# A minibinder against Ningirsuvirus tRNA nucleotidyltransferase

The starting design is an 85-residue minibinder that lays its second helix across Ningirsuvirus tRNA nucleotidyltransferase, with its first helix contributing alongside.

Target sequence: MSIKSNYVAIQVADHIRTFVGKRAIIAGGCARDVHFGIEPKDYDIILPRLAHYDNIRAALDALDVSYREMNFYRYNEGSESDRVAYCFKFTYQGIDFDLLVYLIDEAAEAPAHFDFNLNQFILDAEGHAEFVGEFHPDEGLVAIRGDHSPKREAYVKAKYQQLYATH

Starting binder: MTKEEAKELAREFIEDIKNMPLDDPKKVKDKLMKIVFHIRMFSLYFSKEDIEKVKDTMKKVFSSAPEDLKKIADKFIKILEELLK

This is the structural model for those sequences.
Amino acid sequence: MSIKSNYVAIQVADHIRTFVGKRAIIAGGCARDVHFGIEPKDYDIILPRLAHYDNIRAALDALDVSYREMNFYRYNEGSESDRVAYCFKFTYQGIDFDLLVYLIDEAAEAPAHFDFNLNQFILDAEGHAEFVGEFHPDEGLVAIRGDHSPKREAYVKAKYQQLYATH
Amino acid sequence: MTKEEAKELAREFIEDIKNMPLDDPKKVKDKLMKIVFHIRMFSLYFSKEDIEKVKDTMKKVFSSAPEDLKKIADKFIKILEELLK
Repeated sequence: MSIKSNYVAIQVADHIRTFVGKRAIIAGGCARDVHFGIEPKDYDIILPRLAHYDNIRAALDALDVSYREMNFYRYNEGSESDRVAYCFKFTYQGIDFDLLVYLIDEAAEAPAHFDFNLNQFILDAEGHAEFVGEFHPDEGLVAIRGDHSPKREAYVKAKYQQLYATH
Repeated sequence: MTKEEAKELAREFIEDIKNMPLDDPKKVKDKLMKIVFHIRMFSLYFSKEDIEKVKDTMKKVFSSAPEDLKKIADKFIKILEELLK
């Protein structure tokens, strides 16, 4: 059974690529949820560092969405946000999106900077989840970075136990 | 982003460069990358005067730094020089 929101997210990512001229990926918690057969509540779309602000705005304006912006420069310390320059938050066809510009050369590099292996999933062009990390979460929960907060770690550990307890 | 917000960011970038701890080359690289790529992403919103000030501050702060840090800074200085062309 397909998840219809995956196809909307794939269409949005492709639309943004057309305006920005850089490949976008759908990754993280949304793709993890798809891996576990859970319909995502929202989607993260990731762009590389050379995505220009006005091209992104043009893409969103063409979707006729209202969006909020968040500048990550003022976010302190080396948390997961150290790789993120900017975020656009919007709703399209009833689905919530975070469009994130990462400080990386290619969008596909972004999962290597996620905080835990549990989140190192991408959504492919057919709407299926693909694990792209080094240590699959079936083998255990592994932190990729050591700079996450204790609160974030506790959240991710609880999520990990929840997802694998349903088997 | 507005040109007013970009002008305030440029002041913040300059202050952050002036006060940057130089004890960890990875942290220096990560911070300079964050500054320079924000300028590049929003290049139409930063004035050439403000980009020049960020570049000049970086040159001044790193002129007396250890050689590995000078090499790191030089790469980002060159990106700013390209934006000024």

On binder helix 2, Met41, Phe42 and Tyr45 gather around target Tyr53, while Phe37 rests on target Arg49 and Leu103. Both helices meet Tyr73 in a target loop. All structures and effects here are computed, not measured by experiment. Each mutant is made from and compared with the reference, the best design so far.

## Phe42Ile and Leu44His

In helix 2, Phe42 lies against target Tyr53 and Tyr86, and Leu44 grazes target Asp54. As a result of these mutations, predicted affinity decreases. No reliable pose emerges, so lost aromatic packing is only a possible explanation.

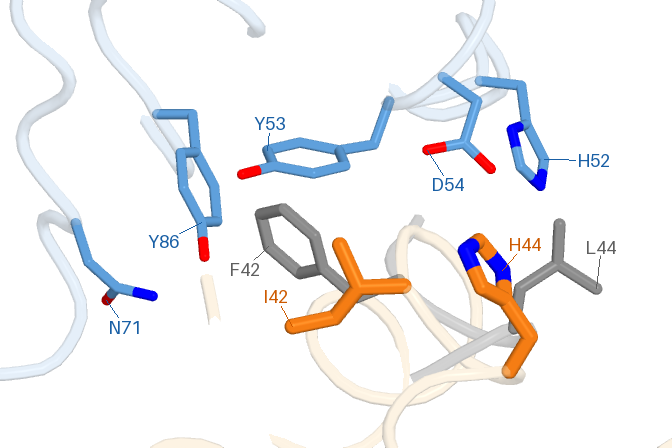
Phe42Ile and Leu44His near target Tyr53, Asp54 and Tyr86, with old side chains gray, new ones orange and target residues blue. Here and below, any dashes link polar atoms that lie close in one sampled model; only those that persist from model to model count as bonds in the text.

## Glu12Leu and Met41Phe

Glu12 in helix 1 forms a salt bridge with target Arg74, and Met41 touches target Tyr53, Tyr86 and Val101. Under these mutations, predicted affinity moves sharply upward, and the mutant becomes the reference. Leu12 makes little contact, but Phe41 additionally reaches target Ala51, His52, Ile56 and Phe88. The ring probably fills this largely hydrophobic pocket better, although the mutations are not tested separately.

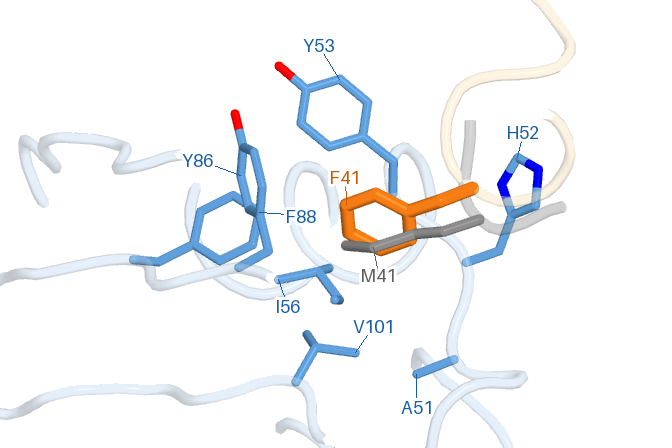
Met41Phe among target Tyr53, Ile56, Tyr86, Phe88 and Val101.

## Met33Glu

Met33 in helix 2 only brushes target Leu103. Our calculations indicate that Met33Glu favors complex formation, and it is carried forward. Glu33 rests on target Leu103 and forms salt bridges with target Arg49 and Arg83, so charge complementarity likely explains the gain.

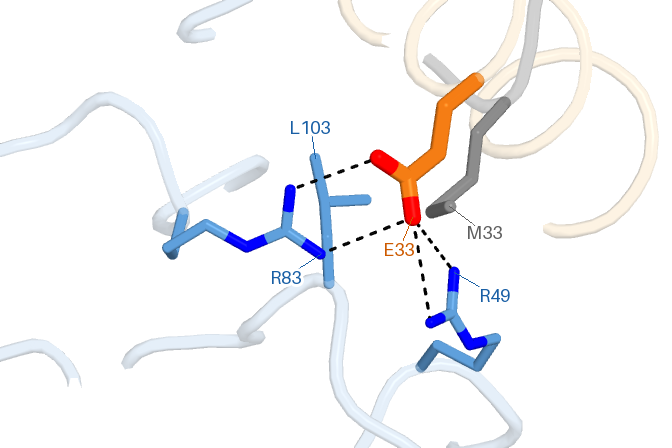
Met33Glu beside target Arg49, Arg83 and Leu103.

## Phe13Val and Asp16Gln

Both helix 1 residues touch target Tyr73; Asp16 also hydrogen-bonds to it and pairs with target Arg74. As far as predicted binding goes, the mutations are strongly detrimental. Val13 scarcely reaches the tyrosine, while neutral Gln16 keeps the hydrogen bond but loses the salt bridge. From this mutant alone, either loss could be responsible.

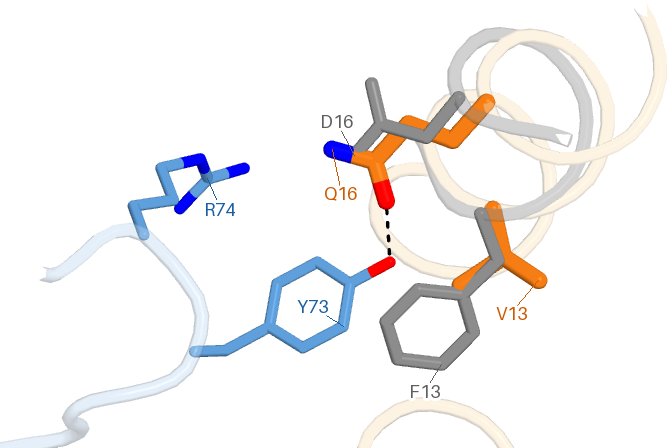
Phe13Val and Asp16Gln beside target Tyr73 and Arg74.

## Lys31Arg

Lys31 in helix 2 leans on target Tyr73. With Lys31Arg, modelled target engagement is comparable to the reference, which is retained. Arg31 finds no lasting partner, but binder Lys26 gains a salt bridge to target Glu80, perhaps compensating.

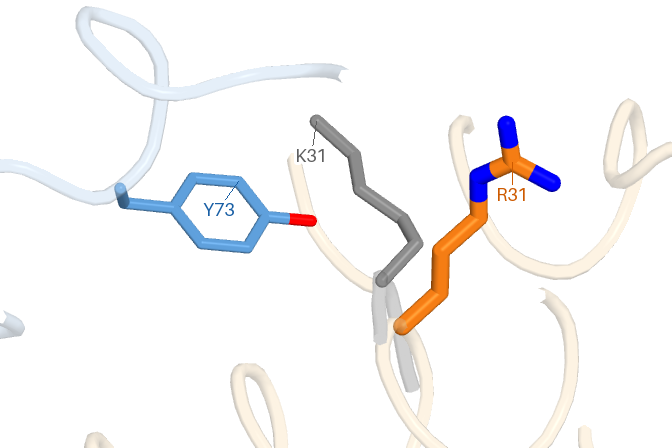
Lys31Arg near target Tyr73.

## Lys34His and Phe37Pro

In helix 2, Lys34 contacts target Tyr73 and Leu103, and Phe37 covers target Arg49, Ala85, Val101 and Leu103. As a result of the mutations, predicted affinity falls steeply. The binder cannot be placed with confidence. Proline lacks a backbone amide hydrogen and plausibly distorts the main binding helix, though His34 may contribute.

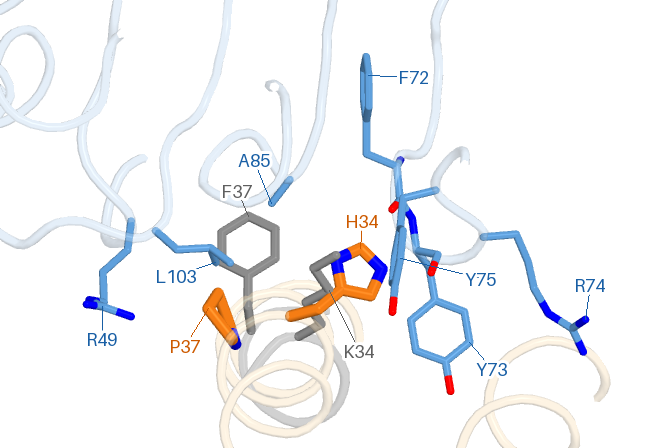
Lys34His and Phe37Pro, laid onto the reference pose, near target Arg49, Tyr73, Ala85 and Leu103.

## Asp16Pro and Glu33Phe

Asp16 pairs with target Arg74, and Glu33 with target Arg49 and Arg83. Under these mutations, computed affinity moves far downward. Phe33 still touches target Arg49 and Leu103, but the salt bridges are gone, and Pro16 and several other binder residues lose target Tyr73. Both lost charge and a disturbed helix 1 may matter.

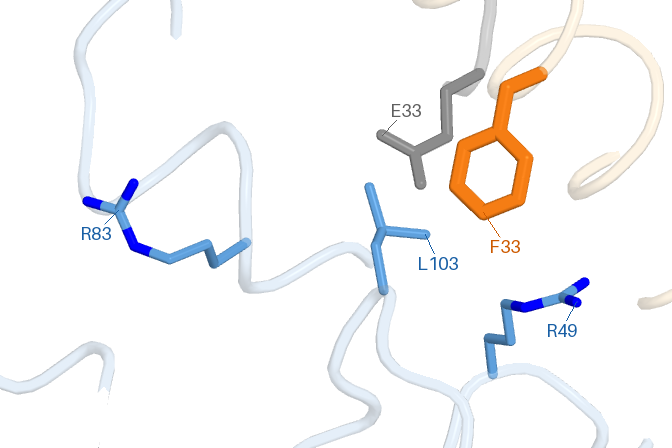
Glu33Phe beside target Arg49, Arg83 and Leu103.

## Phe37Gly and Phe41Met

Phe37 covers the patch around target Leu103, and Phe41 occupies the neighboring pocket. Our calculations indicate that these mutations strongly disfavor complex formation. Gly37 makes almost no contact, and Met41 no longer reaches target Ala51, His52, Ile56 or Phe88. Reduced hydrophobic burial is the likely cause, possibly compounded by glycine loosening the helix.

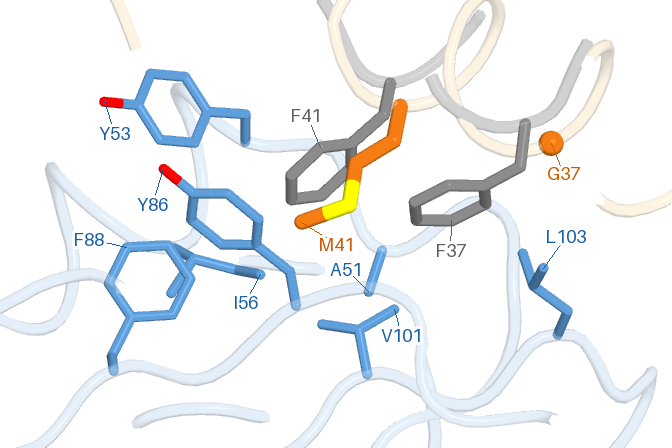
Phe37Gly and Phe41Met among target Tyr53, Ile56, Tyr86, Phe88 and Leu103.

## Leu44Arg and Tyr45Asp

Leu44 touches target Asp54, while Tyr45 hydrogen-bonds to that residue and lies against target Tyr53. For predicted binding, the pair is neutral and is not kept. Arg44 forms a salt bridge with target Asp54, whereas Asp45 retains only a glancing contact. The gain and loss may cancel.

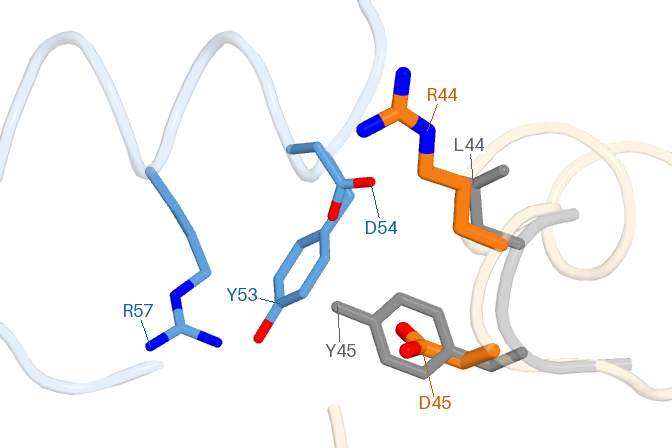
Leu44Arg and Tyr45Asp near target Tyr53, Asp54 and Arg57.

## Leu9Arg and Glu33Asp

Leu9 in helix 1 skims target Asn71, and Glu33 bridges target Arg49 and Arg83. Modelled engagement of this mutant is similar to the reference, which stays. Arg9 remains peripheral, and the shorter Asp33 keeps only the bridge to target Arg49. That pairing may be enough.

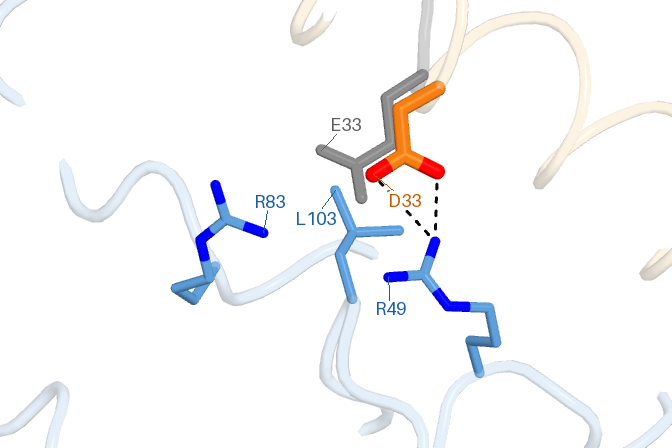
Glu33Asp beside target Arg49, Arg83 and Leu103.

## Phe13Trp and Phe41Thr

Phe13 meets target Tyr73, and Phe41 reaches in to target Ile56 and Phe88. As a result of these mutations, expected affinity drops greatly. The pose shifts, Trp13 has no stable contact, and Thr41 touches only target Tyr53 and Tyr86. Small, polar threonine probably underfills the pocket, although tryptophan may share the blame.

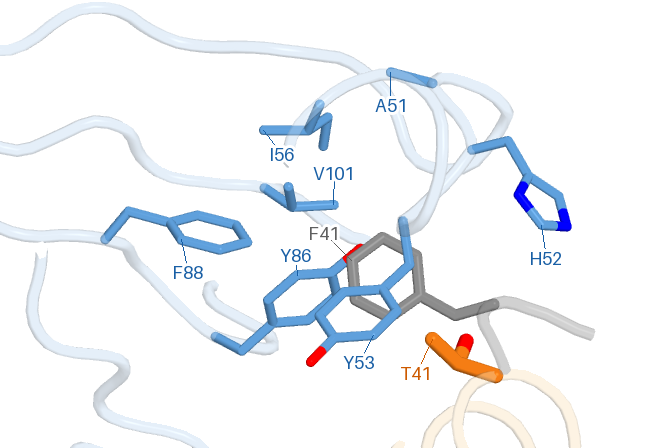
Phe41Thr among target Tyr53, Ile56, Tyr86 and Phe88.

## Met1Glu and Asp30Glu

Met1, in the binder's terminal loop, touches target Tyr53 and makes a backbone hydrogen bond to it. Asp30 in helix 2 grazes target Arg83. Under these mutations, predicted affinity moves downward. Glu1 disengages, and Glu30 lies against target Glu80. The lost terminal contact or the proximity of like charges could be responsible.

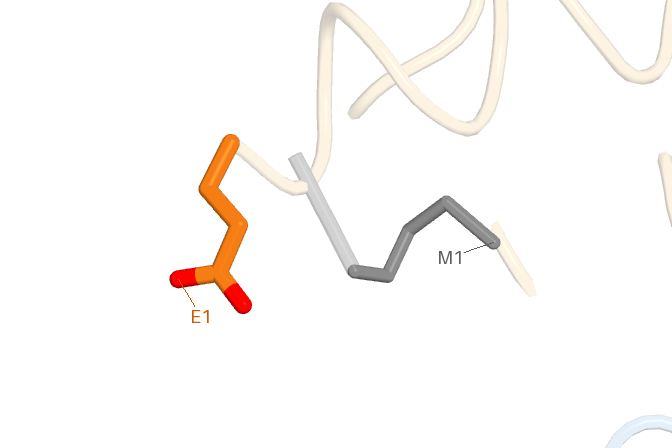
Met1Glu, with the old binder laid onto the new pose and no target residue close enough to draw.

## Met1Glu and Phe41Met

Met1 and the pocket residue Phe41 both contact target Tyr53. Our calculations indicate that this pair strongly disfavors complex formation. Glu1 again disengages, and Met41 touches only target Tyr53 and Tyr86. The loss exceeds that of the previous mutant, which shares Met1Glu, suggesting that the ring at position 41 matters.

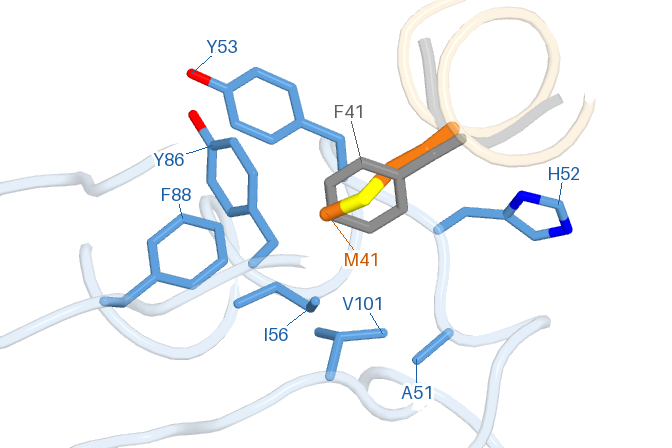
Phe41Met among target Tyr53, Ile56, Tyr86 and Phe88.

## Phe13Val

Phe13, which rests on target Tyr73, now changes alone. As far as predicted binding goes, Phe13Val is neutral, and the reference stands. Val13 maintains the contact, joined by binder Leu9. The large loss with Phe13Val and Asp16Gln therefore probably reflects Asp16Gln, alone or in combination.

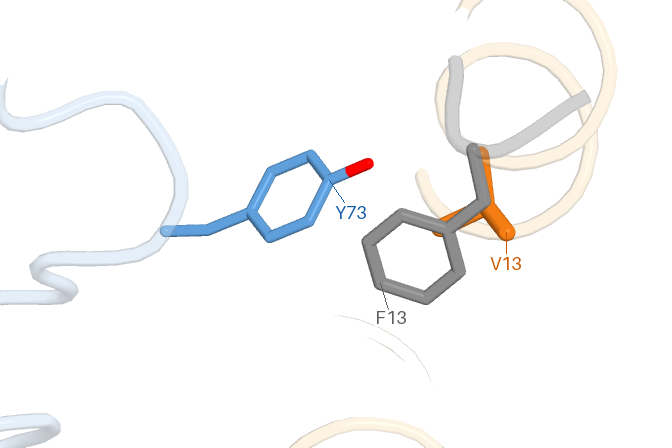
Phe13Val beside target Tyr73.

## Phe13Val and Leu44Lys

Phe13 contacts target Tyr73, and Leu44 target Asp54. With both mutated, computed engagement is comparable to the reference, so neither change is kept. Val13 still meets the tyrosine, and Lys44 forms a salt bridge with the aspartate. As with Arg44, the bridge brings no evident gain, perhaps because desolvating the charges offsets their attraction.

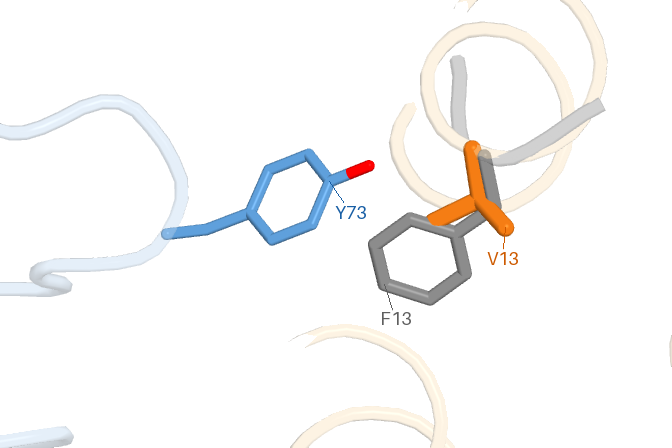
Phe13Val in the double mutant, beside target Tyr73.

## Asp30Asn and Leu44Asn

Asp30 lightly contacts target Arg83, and Leu44 sits against target Asp54. As a result of these mutations, predicted affinity increases, and the mutant becomes the reference. Asn30 touches target Glu80, and Asn44 hydrogen-bonds to target Asp54. New hydrogen bonds also link binder Lys34 to the backbone of target Tyr75, and binder Ser43 and the Phe41 backbone to target His52. Neutral amides may suit these acidic neighbors, but neither mutation can be credited alone.

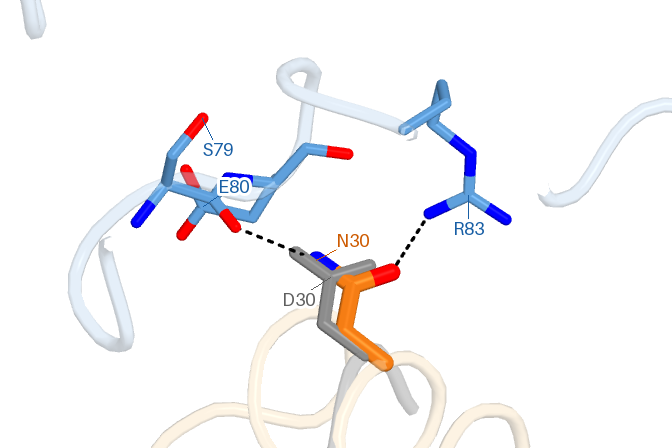
Asp30Asn near target Ser79, Glu80 and Arg83.

## Leu12Lys and Tyr45His

Leu12 touches target Tyr73, and Tyr45 contacts target Tyr53 and Asp54. Under these mutations, predicted affinity hardly moves, and the reference is unchanged. Lys12 merely brushes target Arg74, while His45 keeps target Tyr53 but loses the hydrogen bond to the aspartate. The lost contacts appear dispensable.

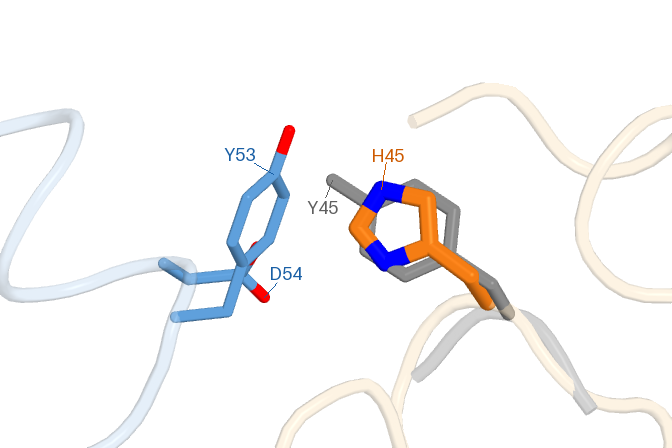
Tyr45His beside target Tyr53 and Asp54.

## What the target asks of a binder

The best design carries Glu12Leu, Asp30Asn, Met33Glu, Met41Phe and Leu44Asn. It is predicted to bind far better than the start, with a confidently modelled interface.

Final binder: MTKEEAKELARLFIEDIKNMPLDDPKKVKNKLEKIVFHIRFFSNYFSKEDIEKVKDTMKKVFSSAPEDLKKIADKFIKILEELLK

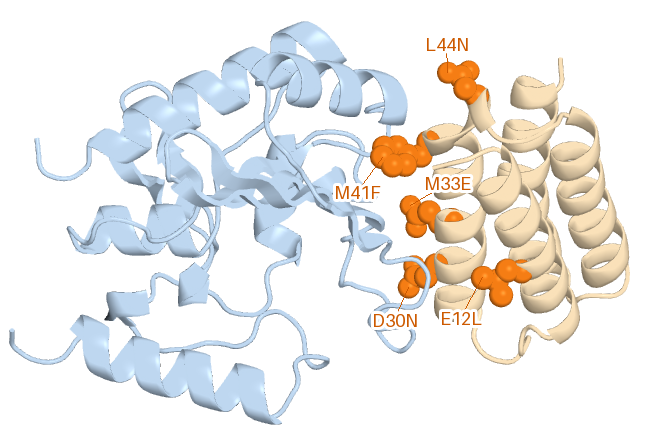
The final complex, with the target pale blue, the binder pale orange and side chains that differ from the start as orange spheres.

The predictions favor an intact helix 2 with an aromatic face: Phe41 in the pocket lined by target Tyr53, Ile56, Tyr86 and Phe88, flanked by binder Phe37 and Phe42. The evidence for these rings comes from paired mutations. The predictions also favor acids opposite the target's arginines, with glutamate or aspartate at binder position 33 facing Arg49, and aspartate at 16 facing Arg74. Asparagines at binder positions 30 and 44 help as a pair, while positions 12, 13, 31 and 45 tolerate some variation.

The changes to avoid are those found in mutants predicted to bind less well: prolines in the helices, smaller side chains on the aromatic face, loss of the acids at binder positions 16 and 33, and glutamate in place of binder Met1.